The target is a NIPSNAP domain-containing protein from the Terrabacteria group: MYVIRRVYDVKPGSARKVASLMQQQGDAYTAAGQRSKVTIYFNGGTLPGDTNRVYMQWTDATIDSPYREGVPSVPEAAPFGAQMREHVISNRIEFFEMMIPEKMQAD

The starting binder is an antibody Fv: VH: QVQLVQSGAEVKKPGASVKVSCKGSGYTFVDFYIHWVRQAPGQRLEWIGEIGTEIGQTYYNQKFKGRVTLTVDISASTAYMELSSLRSEDTAVYYCARSDNFFPPAPYFDVWGQGTLVTVSS VL: DVVMTQSPLSLPVTPGEPASISCRSSQSLPPFVGRSGLNWYLQKPGQSPQLLIYGASNRASGVPDRFSGSGSGTDFTLKISRVEAEDVGVYYCMQSLEKPYTFGQGTKVEIK

A model of the two together, with the target as the first chain:
Amino acid sequence: MYVIRRVYDVKPGSARKVASLMQQQGDAYTAAGQRSKVTIYFNGGTLPGDTNRVYMQWTDATIDSPYREGVPSVPEAAPFGAQMREHVISNRIEFFEMMIPEKMQAD
Amino acid sequence: QVQLVQSGAEVKKPGASVKVSCKGSGYTFVDFYIHWVRQAPGQRLEWIGEIGTEIGQTYYNQKFKGRVTLTVDISASTAYMELSSLRSEDTAVYYCARSDNFFPPAPYFDVWGQGTLVTVSS
Amino acid sequence: DVVMTQSPLSLPVTPGEPASISCRSSQSLPPFVGRSGLNWYLQKPGQSPQLLIYGASNRASGVPDRFSGSGSGTDFTLKISRVEAEDVGVYYCMQSLEKPYTFGQGTKVEIK
Repeated sequence: MYVIRRVYDVKPGSARKVASLMQQQGDAYTAAGQRSKVTIYFNGGTLPGDTNRVYMQWTDATIDSPYREGVPSVPEAAPFGAQMREHVISNRIEFFEMMIPEKMQAD
Repeated sequence: QVQLVQSGAEVKKPGASVKVSCKGSGYTFVDFYIHWVRQAPGQRLEWIGEIGTEIGQTYYNQKFKGRVTLTVDISASTAYMELSSLRSEDTAVYYCARSDNFFPPAPYFDVWGQGTLVTVSS
Repeated sequence: DVVMTQSPLSLPVTPGEPASISCRSSQSLPPFVGRSGLNWYLQKPGQSPQLLIYGASNRASGVPDRFSGSGSGTDFTLKISRVEAEDVGVYYCMQSLEKPYTFGQGTKVEIK
């Protein structure tokens, strides 16, 4: 089981706007069956931690591209991506292993 | 149908520049990186660099840094490669290819353009 | 830079017979998320390269099952179980673990 996280660094003052657009984008992806339910969260400068960041996170049993052949295109998501772009400084994707009983190390 | 269509062949003199275009169609352009690869006659394929199409971030093979510039025009779904200070050794077929921006440092090139012959001669 | 070395460089084959191409990297290509940064391409005569295998062993969409890839670390192999006339061309391995991405010399497969 993996955790997949897309991370956007955004211009100051735009985190809530980008997060709102990203929620709509993520919902369109999930509704089309392209990926599992997404969780959107952000720090716009009102909390300790790395500010001006927006995150999209989901889980999967495997790591396969949602853009591979045989996965439906999601044109309904495109307007949200286009609107986010003017506010985005950079982005990256991160992969994590979920801690599960099979991964426990014995003493 | 997913495809990358490149601009036509170019003949250039030494010292000139060339700009090759690569238009993507049949897919969401900003979801894929564009890479540039060249093949001189009788030589192996050589990776030139890449550009992330969403925000235009670039990485160049050090061999070409200072002479190559990669750009995108998202509204036209088109990537460009400009190579300056051309030499006869730059005579090659130049390909564009895409990779999925979901797979970070181990990309593979699933779609290639048809290639653009650039000939540099006196 | 990671150096990719293919063997053989020329491979004359008889249709219906198996073929095997070796690719060796100058440094280990450990799996990233179960996928090695090792890919195989075919360039048919007069065409651009086309993807055959990604992540050392995964067939690209539309690639016949007579093509298979294997290997890990520094040693990788592309096998064609029964060569067909349409399989002629130059086969390239590519590493994409470390920039600059680098290709092997190519293996020219041709009919005897």

Numbering runs sequentially along each chain, and residues not assigned to the heavy or light chain are the target's. Every structure and binding outcome here is computed, and nothing has been measured.

The site centres on a target loop from Ile63 to Glu69, the strand residues Arg6, Asn91, Ile93 and Phe95, and the helical Arg85. In the starting model, CDR-H3 lies against both loop and strands, CDR-H1 meets Tyr67, CDR-H2 reaches Asn91, and the light chain contacts either end of the loop.

## Heavy-chain F32Y with light-chain S61Y

Should the binder carry heavy-chain F32Y and light-chain S61Y, its predicted affinity holds about steady. Either ring at heavy-chain position 32 rests against Tyr67, and the added hydroxyl finds no evident partner. Light-chain Tyr61 exchanges the serine's hydrogen bond to Glu69 for packing against the same residue. The starting design remains the current lead.

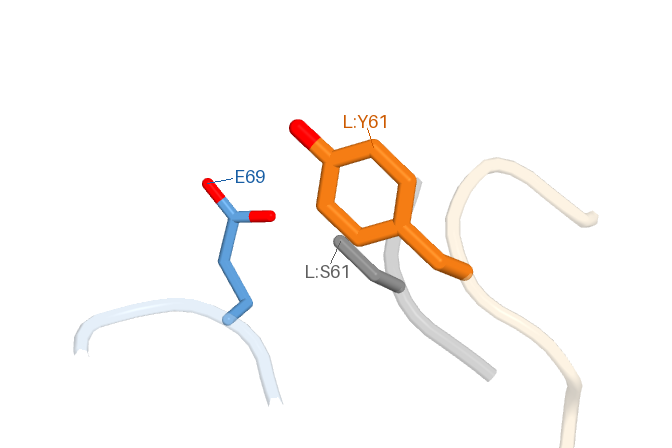
Light-chain S61Y beside Glu69, with the old side chain gray, the new one orange and target residues blue. In every panel, a dashed line is a polar contact in that particular model; a bond that most other predictions lack is treated as absent in the text.

## Heavy-chain D31H with light-chain R35K

Once heavy-chain D31H and light-chain R35K are made, the binder is expected to grip more tightly than the current lead. Heavy-chain His31, in CDR-H1, keeps the aspartate's contact with Tyr67 and adds a hydrogen bond to Tyr29. In CDR-L1, light-chain Arg35 has a hydrogen bond to the Ile63 backbone and a salt bridge to Asp64, whereas the lysine has no stable partner in this model. The histidine looks the likelier source of the gain, though this candidate cannot separate the mutations. Both are carried forward.

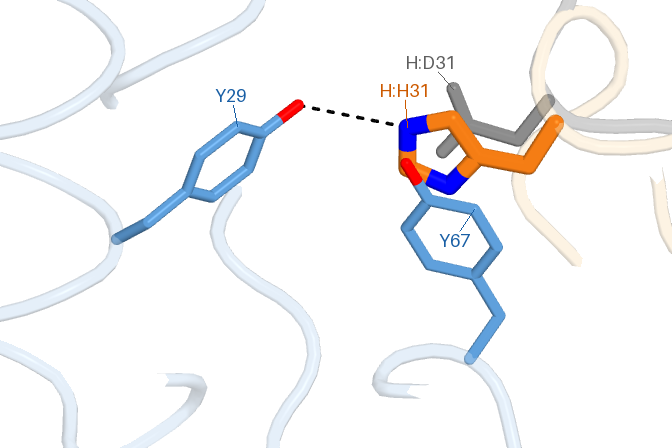
Heavy-chain D31H with target Tyr29 and Tyr67.

## Heavy-chain N101D

For heavy-chain N101D, predicted binding is higher. This CDR-H3 asparagine hydrogen-bonds to Arg6, and aspartate turns that contact into a salt bridge. The two side chains have nearly the same shape, so the benefit probably comes from placing a negative charge against the guanidinium group. The mutation joins the current lead.

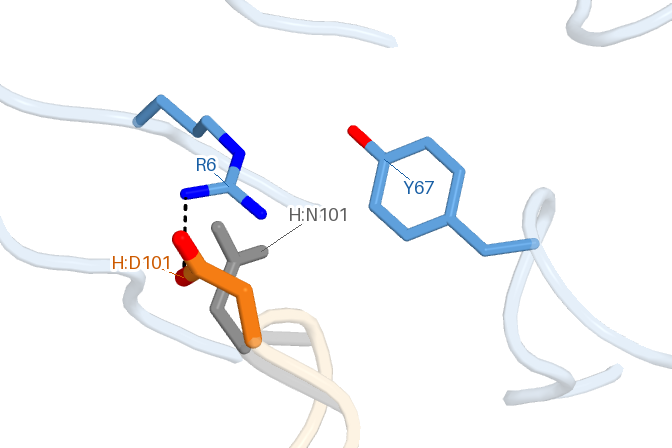
Heavy-chain N101D with target Arg6 and Tyr67.

## Heavy-chain V30L and Q57G

What heavy-chain V30L and Q57G do to modelled binding is weaken it sharply. The valine only grazes Arg85, and the longer leucine settles against Gly81 instead. Glycine removes the glutamine's slight contact with Asn91 and may loosen CDR-H2. New contacts appear elsewhere, including a hydrogen bond from heavy-chain Glu54 to Tyr8, so the interface does not readily explain so large a loss. Neither mutation is kept.

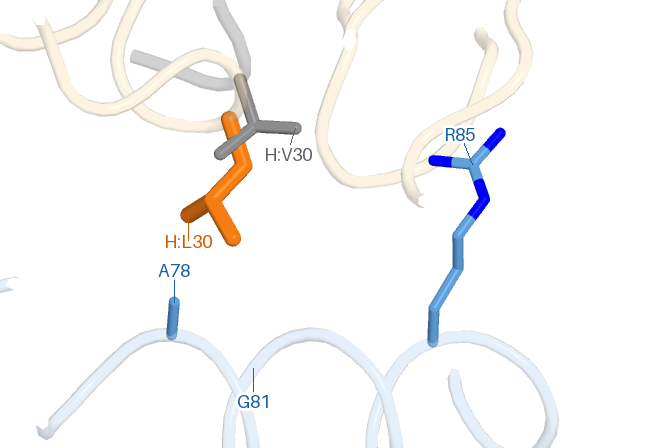
Heavy-chain V30L with target Ala78, Gly81 and Arg85.

## Heavy-chain F102M

By the model's reckoning, the heavy-chain F102M variant is a much weaker binder than the current lead. The phenylalanine spans Ile4, Ile93, Phe95 and the loop from Asp64 to Tyr67. Methionine retains Pro66, Tyr67 and Ile93 and reaches Trp58, but lets go of the rest. A flexible chain may occupy this space without supplying the ring's broad packing. The current lead stands.

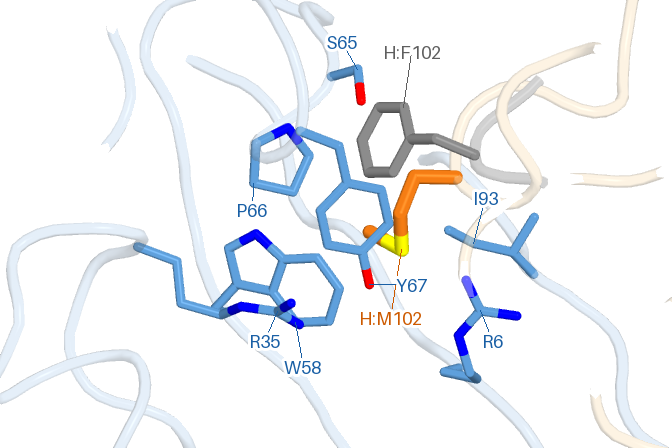
Heavy-chain F102M among target residues including Trp58, Pro66, Tyr67 and Ile93.

## Heavy-chain H31D

Should the binder carry heavy-chain H31D, its predicted affinity falls steeply. This reversion isolates the histidine and supports its role in the earlier gain. Both residues lie against Tyr67, and the Tyr29 hydrogen bond is not consistently present in the histidine models, so contacts alone do not settle the cause. An imidazole plausibly suits these tyrosines better than a carboxylate, which is costly to strip of water. Histidine stays.

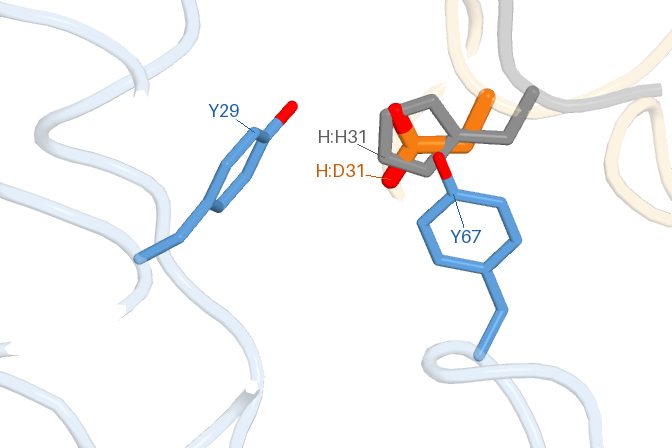
Heavy-chain H31D with target Tyr29 and Tyr67.

## Heavy-chain V30E and H31D

Once heavy-chain V30E and H31D are made, the binder is expected to hold on far more loosely than the current lead. Glutamate turns the valine's glancing contact with Arg85 into a salt bridge, and light-chain Lys35 gains another with Asp64. The aspartate still meets Tyr67, as the histidine does. Since H31D is damaging alone, the added charge pairs apparently fail to rescue it, and the effect of V30E itself stays unknown. The candidate is set aside.

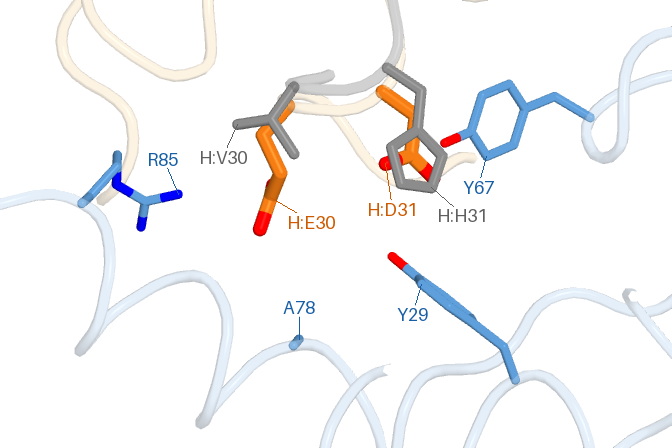
Heavy-chain H31D and V30E with target Tyr29, Tyr67, Ala78 and Arg85.

## Heavy-chain F102G

For heavy-chain F102G, computed binding is higher. Glycine only skims the surface that the ring covers, and heavy-chain Phe32 and Asp100 lose their packing against Tyr67. In return, heavy-chain Asp101 adds a backbone hydrogen bond to Arg6, and light-chain Lys35 forms a salt bridge with Asp64.

Methionine's result rules out a simple preference for less bulk. More likely, having no side chain lets CDR-H3 adopt a shape that seats the neighbouring residues better. This candidate becomes the current lead.

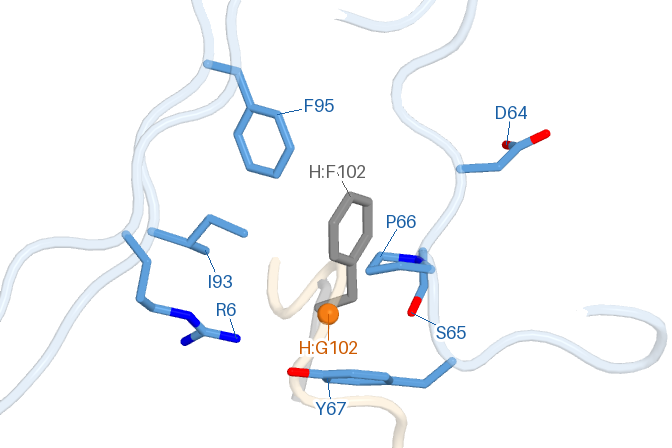
Heavy-chain F102G with target Arg6, Asp64 to Tyr67, Ile93 and Phe95.

## Heavy-chain V30W and F103V

What heavy-chain V30W and F103V do to predicted binding is weaken it greatly. Tryptophan keeps the valine's contact with Arg85 and extends to Ala78. In CDR-H3, heavy-chain Phe103 lies against Ile63, Ser65 and Phe95, while valine there reaches only Ser65. Losing the hydrophobic partners is a plausible cost, although the bulky tryptophan may contribute. Both mutations are dropped.

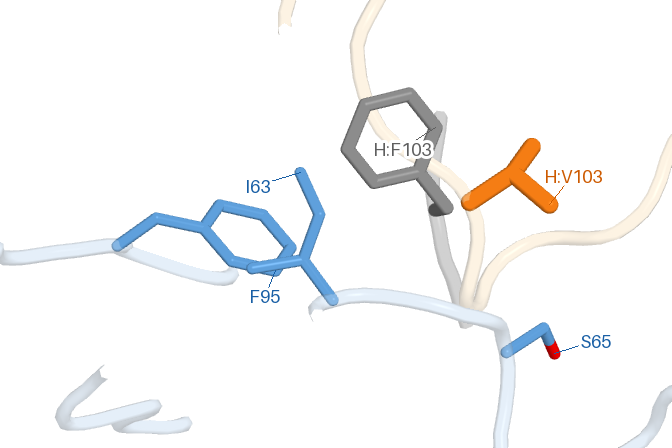
Heavy-chain F103V with target Ile63, Ser65 and Phe95.

## Heavy-chain F103S

By the model's reckoning, the heavy-chain F103S variant binds more weakly than the current lead. Serine loses Ile63 and merely brushes Ser65 and Phe95. With no second mutation involved, this suggests that the ring covers a hydrophobic patch that a small polar side chain cannot. Phenylalanine is retained.

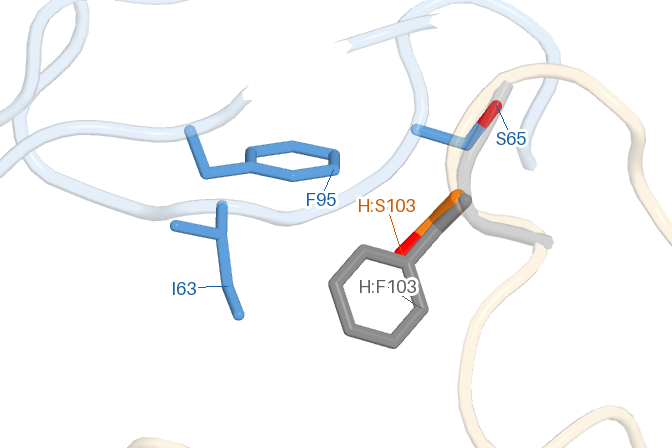
Heavy-chain F103S with target Ile63, Ser65 and Phe95.

## Heavy-chain I55F and G102F

Should the binder carry heavy-chain I55F and G102F, its predicted affinity falls. In CDR-H2, the isoleucine contacts Val88, and its replacement also reaches Tyr8, Arg85 and Asn91. Heavy-chain Phe102 again spreads across the loop and strands. Yet heavy-chain Glu54 loses its hydrogen bond to Asn91, heavy-chain Asp101 its backbone bond to Arg6, and heavy-chain Phe103 its contact with Phe95. The rings seem to gain packing at their neighbours' expense, and neither is kept.

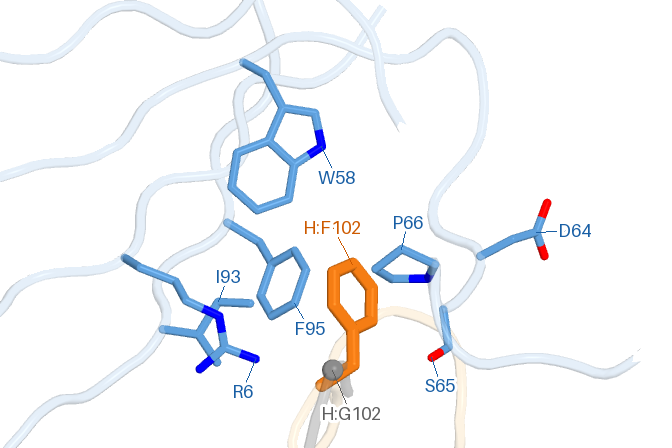
Heavy-chain G102F, in the candidate with I55F, near target Arg6, Trp58, Ile93 and Phe95.

## Heavy-chain V30P and G102F

Once heavy-chain V30P and G102F are made, the modelled grip is far looser than the current lead's. Proline has less contact with Arg85 than valine does and may constrain CDR-H1. The restored phenylalanine packs widely and heavy-chain Phe32 regains Tyr67, but light-chain Lys35 loses its salt bridge to Asp64. Either mutation could contribute, and the current lead is unchanged.

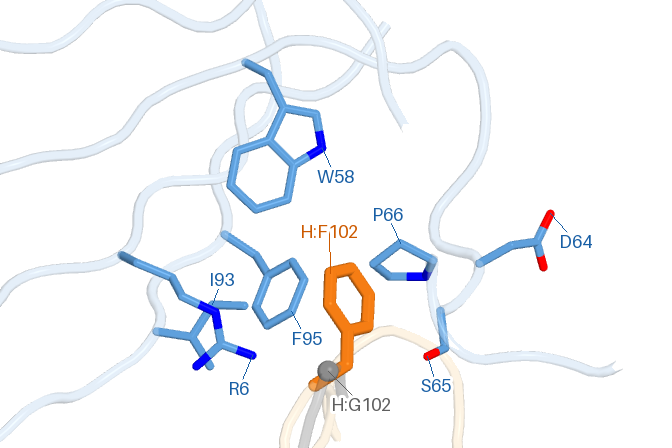
Heavy-chain G102F, in the candidate with V30P, near target Trp58, Asp64, Pro66 and Phe95.

## Heavy-chain D100L

For heavy-chain D100L, predicted binding is much lower. The aspartate hydrogen-bonds to Ser65, which a leucine side chain cannot do, and leucine leans on Tyr67 and Arg68 instead. Heavy-chain Phe103 gains packing, but the heavy-chain Glu54 bond to Asn91 and the heavy-chain Asp101 backbone bond to Arg6 disappear. The aspartate probably helps hold CDR-H3 in register, and it stays.

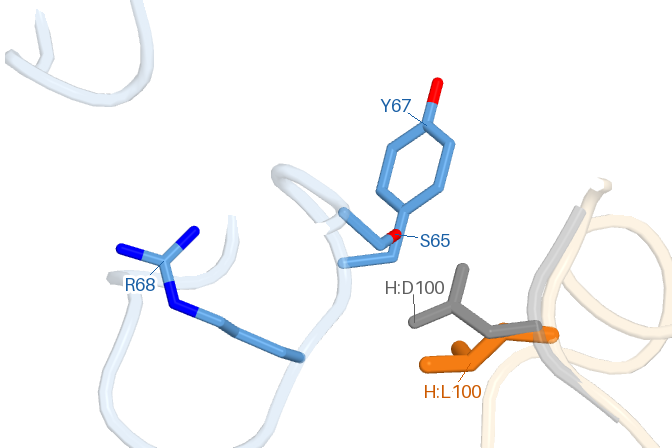
Heavy-chain D100L with target Ser65, Tyr67 and Arg68.

## Heavy-chain H31V and D100K

What heavy-chain H31V and D100K do to computed binding is weaken it severely. They remove the histidine that meets Tyr29 and Tyr67 and the aspartate that bonds to Ser65. The model cannot place this candidate reliably, so its new contacts are unknown. Repulsion between the lysine and Arg68 is conceivable, but only a guess. Neither mutation goes forward.

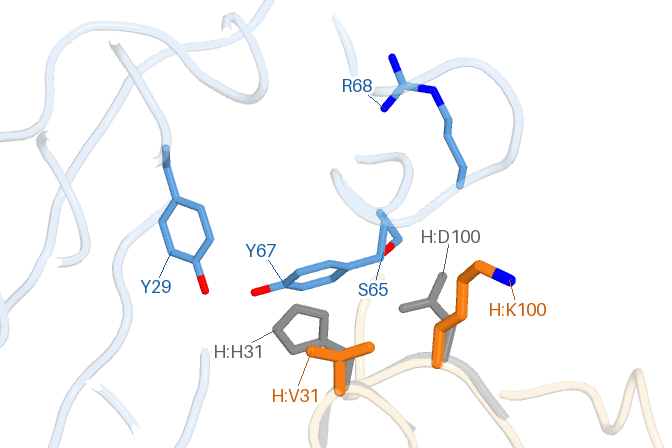
Heavy-chain D100K and H31V with target Tyr29, Ser65, Tyr67 and Arg68.

## Heavy-chain D100I and G102Y

By the model's reckoning, the variant with heavy-chain D100I and G102Y is a far weaker binder than the current lead. Isoleucine replaces the Ser65 hydrogen bond with packing against Ser65, Tyr67 and Arg68, while tyrosine fills much of the space that phenylalanine takes in other candidates. Heavy-chain Phe103 loses Ser65 and Phe95, and heavy-chain Glu54 loses its bond to Asn91. Added bulk again appears to displace useful contacts, though the two effects cannot be separated. The current lead stands.

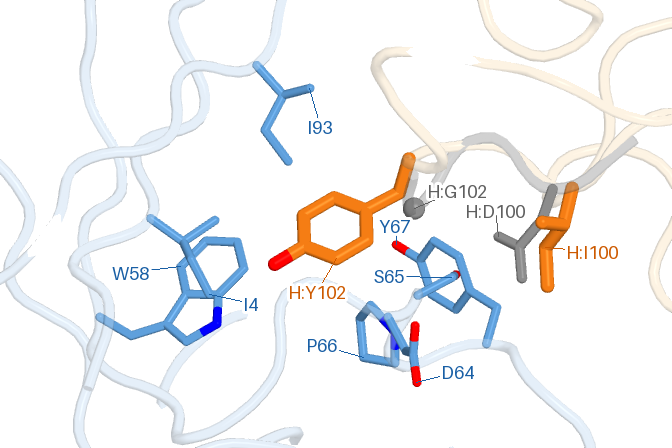
Heavy-chain G102Y and D100I with target Ile4, Trp58, Asp64 to Tyr67 and Ile93.

## The resulting design

The best design is the F102G candidate, which carries heavy-chain D31H, N101D and F102G with light-chain R35K. It is predicted to bind far better than the start, with a confidently modelled interface.

Its sequence is: VH: QVQLVQSGAEVKKPGASVKVSCKGSGYTFVHFYIHWVRQAPGQRLEWIGEIGTEIGQTYYNQKFKGRVTLTVDISASTAYMELSSLRSEDTAVYYCARSDDGFPPAPYFDVWGQGTLVTVSS VL: DVVMTQSPLSLPVTPGEPASISCRSSQSLPPFVGKSGLNWYLQKPGQSPQLLIYGASNRASGVPDRFSGSGSGTDFTLKISRVEAEDVGVYYCMQSLEKPYTFGQGTKVEIK

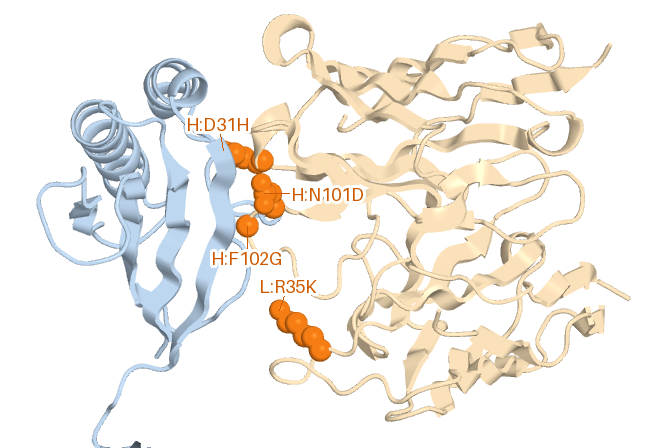
The final complex, with the target pale blue, the binder pale orange and side chains that differ from the start as orange spheres.

The predictions favor a CDR-H3 with aspartate at heavy-chain position 100 to bond with Ser65, aspartate at 101 to pair with Arg6, glycine at 102, and phenylalanine at 103 to cover Ile63 and Phe95. They also favor histidine at heavy-chain position 31, against Tyr29 and Tyr67. Around this core, heavy-chain Val30 meets Arg85, heavy-chain Glu54 bonds to Asn91 and light-chain Lys35 pairs with Asp64, though none of these is tested alone.

The predictions disfavor aspartate at heavy-chain position 31, a hydrophobic replacement at 100, methionine or a ring at 102, and a small side chain at 103. Extra packing is a poor guide on this target, where candidates that gain it while losing the hydrogen bonds to Ser65, Arg6 or Asn91 are predicted to bind less well.